Mutating a minibinder against an Acidobacteriota thioesterase

The target is a thioesterase from unclassified Acidobacteriota, or possibly one domain of it: MGEEMFNCSTRIRVRYGETDKMGVAHHGAMVTWLEVGRVEWCRAVGVPYSEVEAAGFNMAVAELTVRYMKPIFFDEKITIETVAEKFTARLARFSYRIFNSKQELAVVGSTRHLVVGKTLIRTSLSPELMTRFRRVLEQDA

The starting binder has 63 residues: QAFAEMTFFKGNDITLRFRGPFLPLGRNYEIFLQLLEIADKAYRGEFTEEDKKRFEELARQLQ

The predicted pose of the binder on its target:
């Protein structure tokens, strides 16, 4: 299960609120950028995360690893590349690479998620949602 | 088993690793946000012995 599933590339521009007084992006912003990548991954697969939530599910973060290697500054255009390392009805793992405006690798991250219902109890995504995800993930793999 | 770990590399290159269920607006999430603030100091090269003690104390509170 080490094969990457469906790479999604997203570009965003760094905002003032995402930086400290030195103009350098803070770690909280970088973690939020991982979420941006993950949400856009879901959209690109054809199952927007809002539809997952509307169906009564959430993917709660159980593990997060992030390595900050190069600074990212206010007003840079950055590229977030997101891939699923594993995606099942009960859990998901994502890896992320964030490139600065010079296309240098600045941030590497990974997250592990557990599927939960509205009461935050562990559950499985519905068969209908899983069919939609698999349609793309298995064709792209 | 919940934990938090910060590893230093050359320069200000650091790795943060968190484990535990991060329920929205839960205790672990609030601790996680505070650990991120300490990581910001470390990335800026401003990490002190007091910050190290603070990080360890917060990590012990993870559930």
């Amino acid at each position: 299960m080490g094969e990457e599933m469906f790479n999604c590339s997203t570009r965003i521009r760094v905002r003032y609120g995402e930086t400290d007084k030195m103009g350098v992006a803070h770690h909280g912003a970088m973690v939020t950028w991982l979420e941006v990548g993950r949400v856009e991954w879901c959209r690109a697969v054809g199952v927007p995360y809002s539809e997952v939530e509307a169906a009564g599910f959430n993917m709660a973060v159980a593990e997060l690893t992030v390595r900050y290697m190069k600074p990212i500054f206010f007003d840079e255009k950055i590229t977030i590349e997101t891939v699923a390392e594993k995606f099942t009805a009960r859990l998901a793992r994502f890896s992320y690479r964030i490139f600065n405006s010079k296309q240098e690798l600045a941030v590497v991250g990974s997250t592990r998620h557990l599927v939960v219902g509205k009461t935050l109890i562990r559950t499985s995504l519905s068969p209908e949602l899983m069919t939609r995800f698999r349609r793309v993930l298995e064709q792209d793999a | 088993q919940a934990f938090a770990e910060m590893t230093f590399f050359k320069g200000n290159d650091i790795t943060l690793r968190f484990r535990g269920p991060f329920l929205p607006l839960g205790r672990n999430y609030e601790i996680f946000l505070q650990l991120l603030e300490i990581a910001d100091k470390a990335y800026r090269g401003e990490f002190t012995e007091e910050d190290k003690k603070r990080f360890e104390e917060l990590a012990r509170q993870l559930q």

The binder's second strand pairs with the target strand running from V61 to Y68, while its helix lies against target H26, H27 and V31. Computation is the only source of the structures and binding effects described here; nothing is measured. Each design mutates the template, meaning the best binder so far, and is compared with it.

Q: Binder A39 rests against target H27, and D40 packs on target H26 and H27, hydrogen bonding to H27 and its backbone. What does A39G/D40E do?

A: Predicted binding is much weaker, with no reliable pose. Glycine may loosen the helix, and the longer glutamate may overshoot the hydrogen bonds.

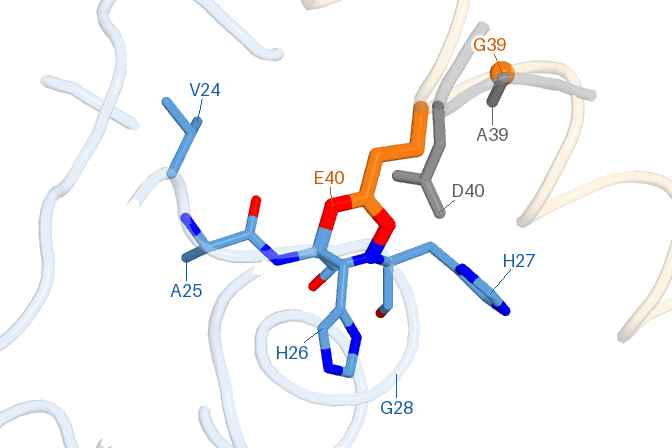
A39G/D40E near target H26, H27 and G28, with old side chains gray, new ones orange and target residues blue. Each close-up shows one of several predicted models, with close polar atoms joined by dashes; the text follows the consensus of the predictions, so the two can differ.

Q: Binder D13 forms a salt bridge with target R67 and touches target M69, while D40 bonds to target H27. How does D13P/D40N fare?

A: Predicted binding weakens, and the placement is uncertain. Both positions lose their charge, and proline may also distort the strand.

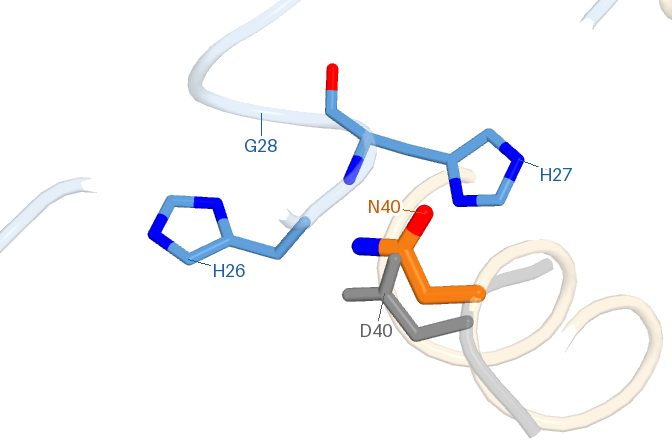
D40N laid onto the template's pose, beside target H26, H27 and G28.

Q: What about L36I/D40Y, which replaces a leucine lying on target V31 and the aspartate at target H27?

A: Binding is predicted to be weaker, without a dependable pose. Isoleucine branches closer to the backbone, and tyrosine may be too bulky for the aspartate's place.

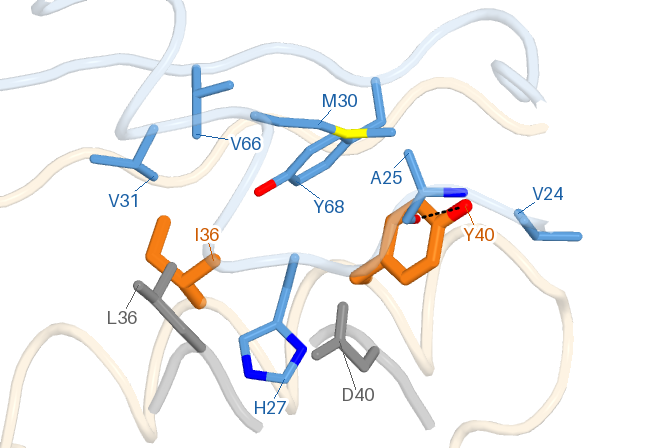
L36I/D40Y with target V24, H27, M30 and V31.

Q: Binder N12 grazes target Y68, and I14 makes a backbone hydrogen bond to it. What comes of N12Y/I14L?

A: Predicted binding is essentially unchanged, so the template stays. Y12 lies along target Y68 to P71, and L14 keeps the backbone bond while packing on target H27 and Y68. Lost contacts, binder D13 with target M69 and binder Y43 with target Y68, may offset these gains.

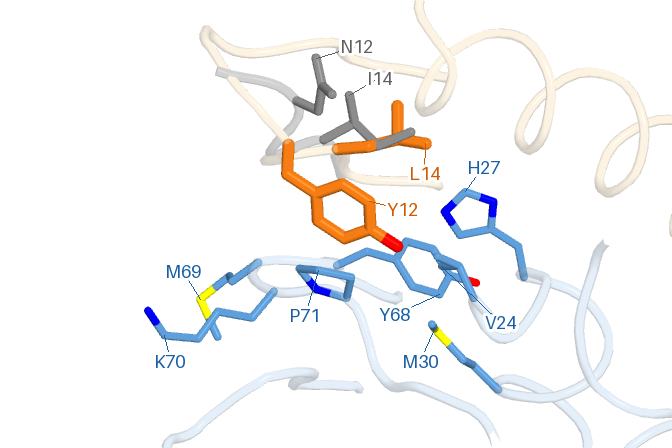
N12Y/I14L near target H27 and Y68 to P71.

Q: Binder F9 leans on target R67, while L16 packs on target V66 and Y68 and pairs with the V66 backbone. What follows from F9L/L16V?

A: The result is weaker predicted binding and an unresolved pose. Both side chains shrink, and valine may fall short of the surface leucine covers.

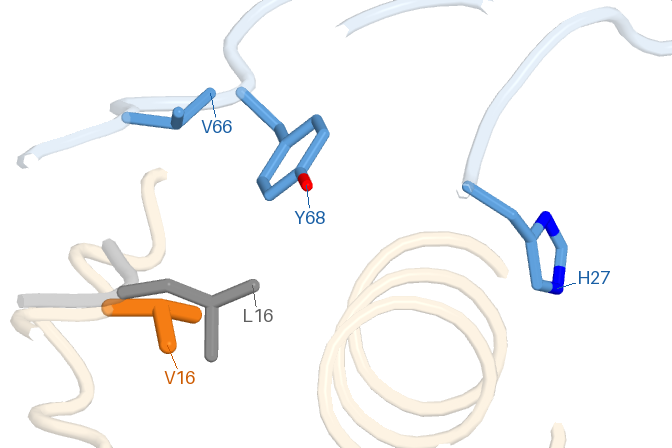
L16V with target H27, V66 and Y68.

Q: R17Q/L36R alters a light contact with target L64 and T65, plus the leucine on target V31. What happens?

A: Predicted binding weakens sharply, leaving no trustworthy pose. A charge against nonpolar V31 is a plausible cause, though R17Q may contribute.

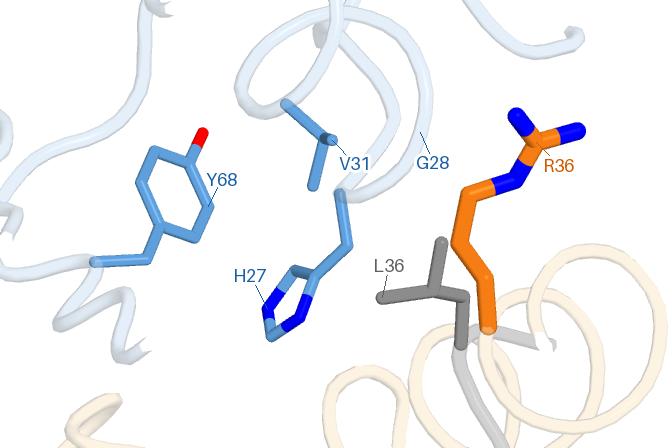
L36R near target H27, G28 and V31.

Q: Binder F18 packs on target L64 and pairs with its backbone, whereas R44 only brushes target D20. How does F18R/R44K compare?

A: It is far weaker in predicted binding and finds no clear placement. R44K is conservative, so suspicion falls on swapping a hydrophobic ring for a charge beside the target's leucine.

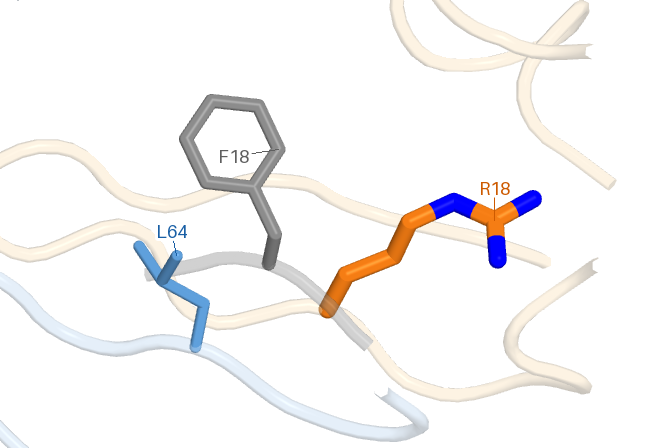
F18R laid onto the template's pose, next to target L64.

Q: Binder D13 meets target R67 and M69, and Y43 packs on target H27, Y68 and P71. What does D13E/Y43F bring?

A: Predicted binding is stronger, and this becomes the template. Both new residues keep those contacts, while binder L36 shifts from target V31 to H27. Glutamate may suit the strand better, or the largely nonpolar patch may prefer a ring without a hydroxyl.

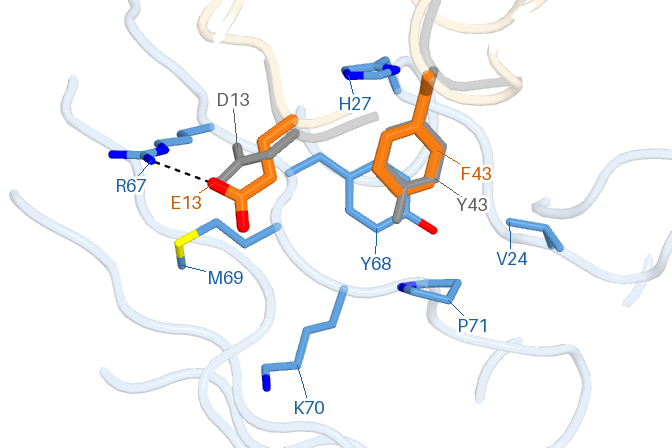
D13E/Y43F with target H27, R67, Y68, M69 and P71.

Q: Binder E13 now bridges to target R67, and L16 packs on target H27 and V66. What is the effect of E13L/L16N?

A: Much weaker binding is predicted, with the pose in doubt. The pair removes the salt bridge's acid and puts a polar group at a hydrophobic contact; either could be costly.

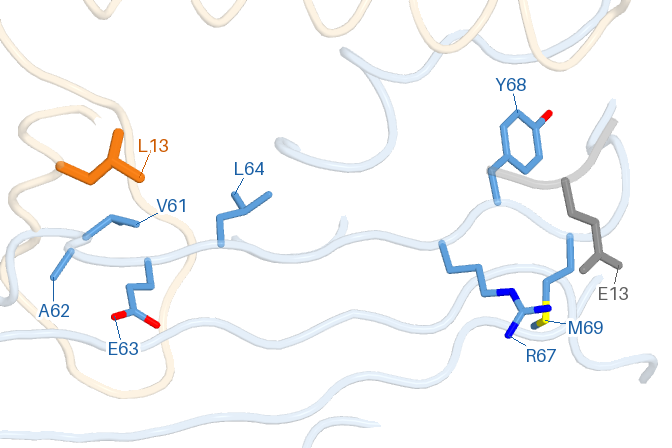
E13L laid onto the template's pose, near target R67, Y68 and M69.

Q: Binder R17 skims target L64 and T65, and A39 sits against target H27. Where does R17I/A39E lead?

A: Predicted binding is far weaker, and no convincing pose emerges. Since the glycine design also suffered, position 39 may need something small that still supports the helix, although neither change is tested alone.

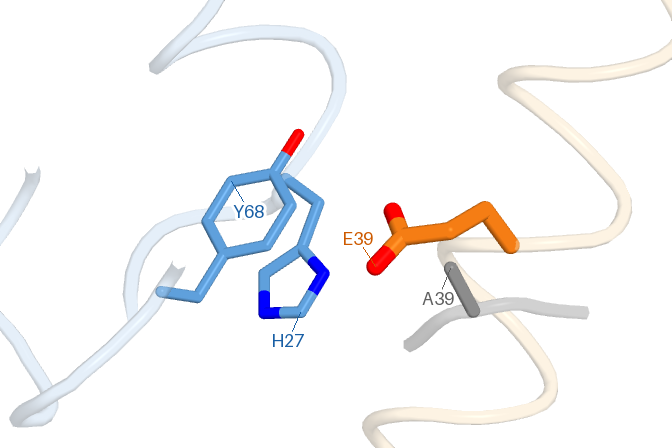
A39E beside target H27 and Y68.

Q: L16S/L36W replaces two leucines that touch target H27, the first also meeting target V66. How does it do?

A: The predicted binding is again much weaker, with no settled pose. Serine probably leaves a gap, while tryptophan may crowd the target's helix.

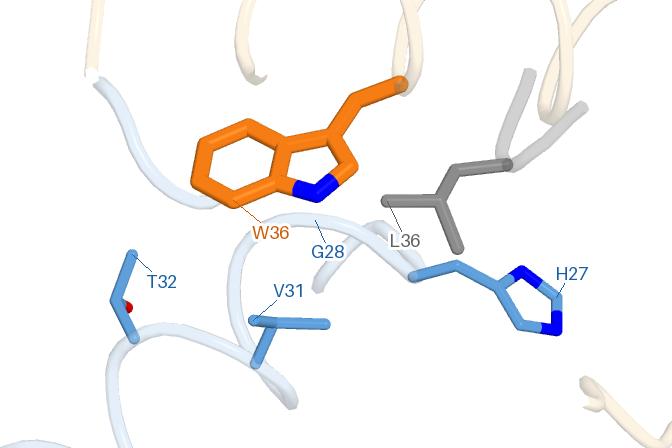
L36W near target H27, G28, V31 and T32.

Q: Binder F9 rests on target R67, and L25 has no consistent target contact. What does F9H/L25Q change?

A: Predicted binding strengthens, and both mutations enter the template. H9 still packs on target R67, and Q25 stays clear of the target. Binder F32 picks up target L64 and binder L36 regains target V31, suggesting a better seated helix, though which mutation helps is unclear.

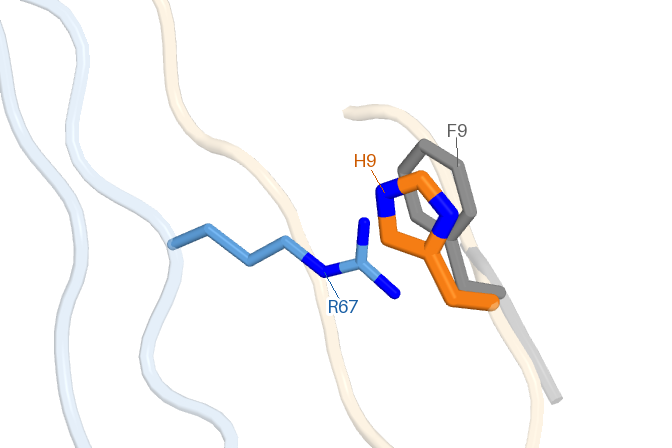
F9H against target R67.

Q: In this template, binder I14 only grazes target H27 and V66 to Y68, and P24 makes no lasting contact. What about I14V/P24R?

A: Stronger predicted binding makes this the new template. V14 keeps the same light contacts, R24 just reaches target E35 and E53, and binder L23 gains target N58. Attraction to those glutamates or a freer loop may help, but such faint contacts do not settle it.

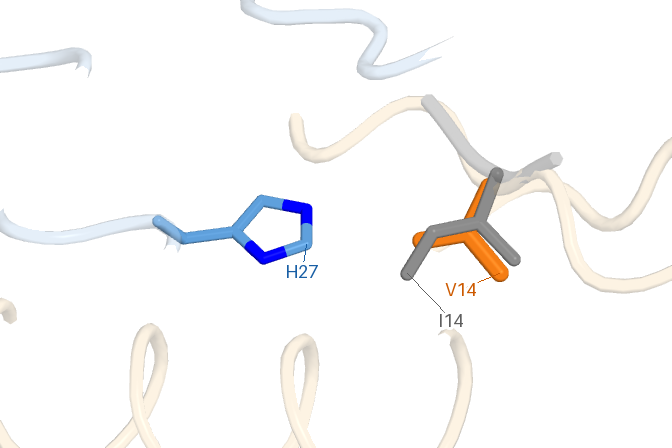
I14V near target H27.

Q: Binder Y29 has no regular target partner, while L36 packs on target H27 and V31. How does Y29D/L36Y turn out?

A: Predicted binding becomes much weaker. Y36 meets target G28 and V31 but leaves H27, and D29 gains no partner. Packing also disappears between binder R19, L23 and F32 and target E63, N58 and V31, respectively, so the larger ring may displace the binder.

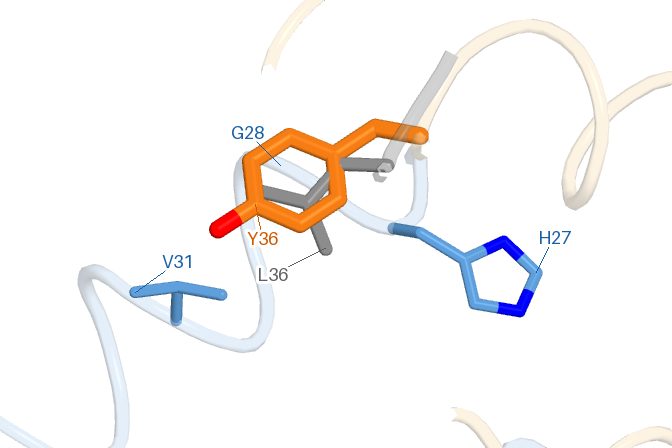
L36Y with target H27, G28 and V31.

Q: M6L/L36Y replaces the same leucine on target H27 and V31, along with a methionine that has no steady target contact. What results?

A: Binding is weaker in the prediction. L6 stays off the target, Y36 packs only on target G28, and binder A39 loses target H27. Gains elsewhere, including a backbone bond from binder V14 to target Y68, apparently do not compensate. The tyrosine shared with the previous design is the likely liability.

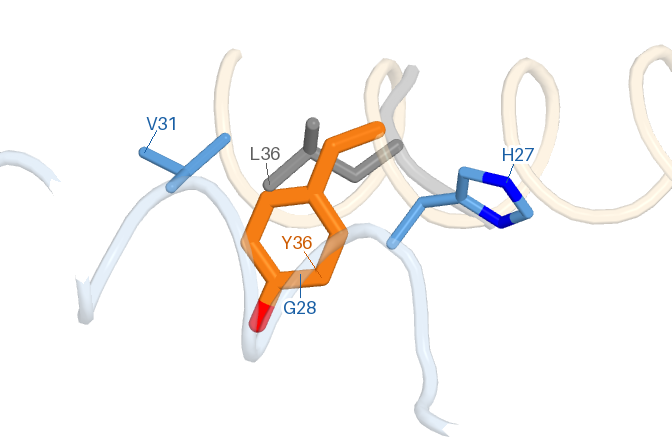
L36Y, here from the M6L design, beside target H27, G28 and V31.

Q: Binder F22 packs on target V61 and bonds to its backbone, and L36 spans target H27 and V31. What does F22M/L36K do?

A: Predicted binding is far weaker. M22 keeps the backbone bond but not the packing, K36 packs only on target G28, and binder L23 loses target N58 and A60. Binder E13 gains packing on target R67 and V14 bonds to target Y68, but the lost hydrophobic contacts probably matter more.

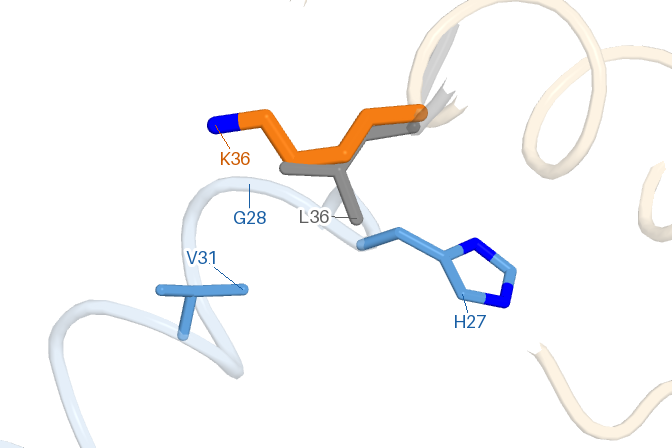
L36K near target H27, G28 and V31.

The best design overall carries F9H/D13E/I14V/P24R/L25Q/Y43F, with a confidently modelled interface and much stronger predicted binding than the start: QAFAEMTFHKGNEVTLRFRGPFLRQGRNYEIFLQLLEIADKAFRGEFTEEDKKRFEELARQLQ

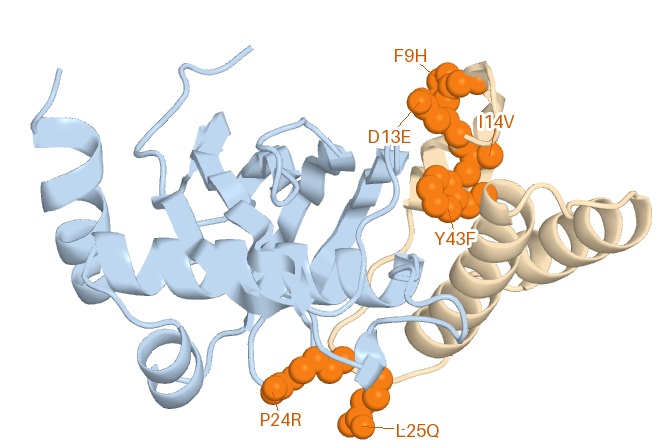
The final complex, with the target pale blue, the binder pale orange and the mutated side chains as orange spheres.

Because mutations come in pairs, preferences at single positions are inferences. The predictions favor a binder whose backbone at 16, 18, 20 and 22 hydrogen bonds to target V66, L64, A62 and V61, respectively, with hydrophobic L16, F18, F22 and L23 along that edge. They favor an acid at binder 13 and a ring at binder 9 beside target R67, and the salt bridge from binder R19 to target E63 remains.

On the binder's helix, they favor F32 against target V31 and L64, leucine at 36 across target H27 and V31, a small alanine at 39, aspartate at 40 bonding to target H27, and phenylalanine at 43 on target H27, Y68 and P71. They argue against replacing binder L36 or D40, even with close relatives, against smaller or polar residues at 16, and against charges at 18 or 39.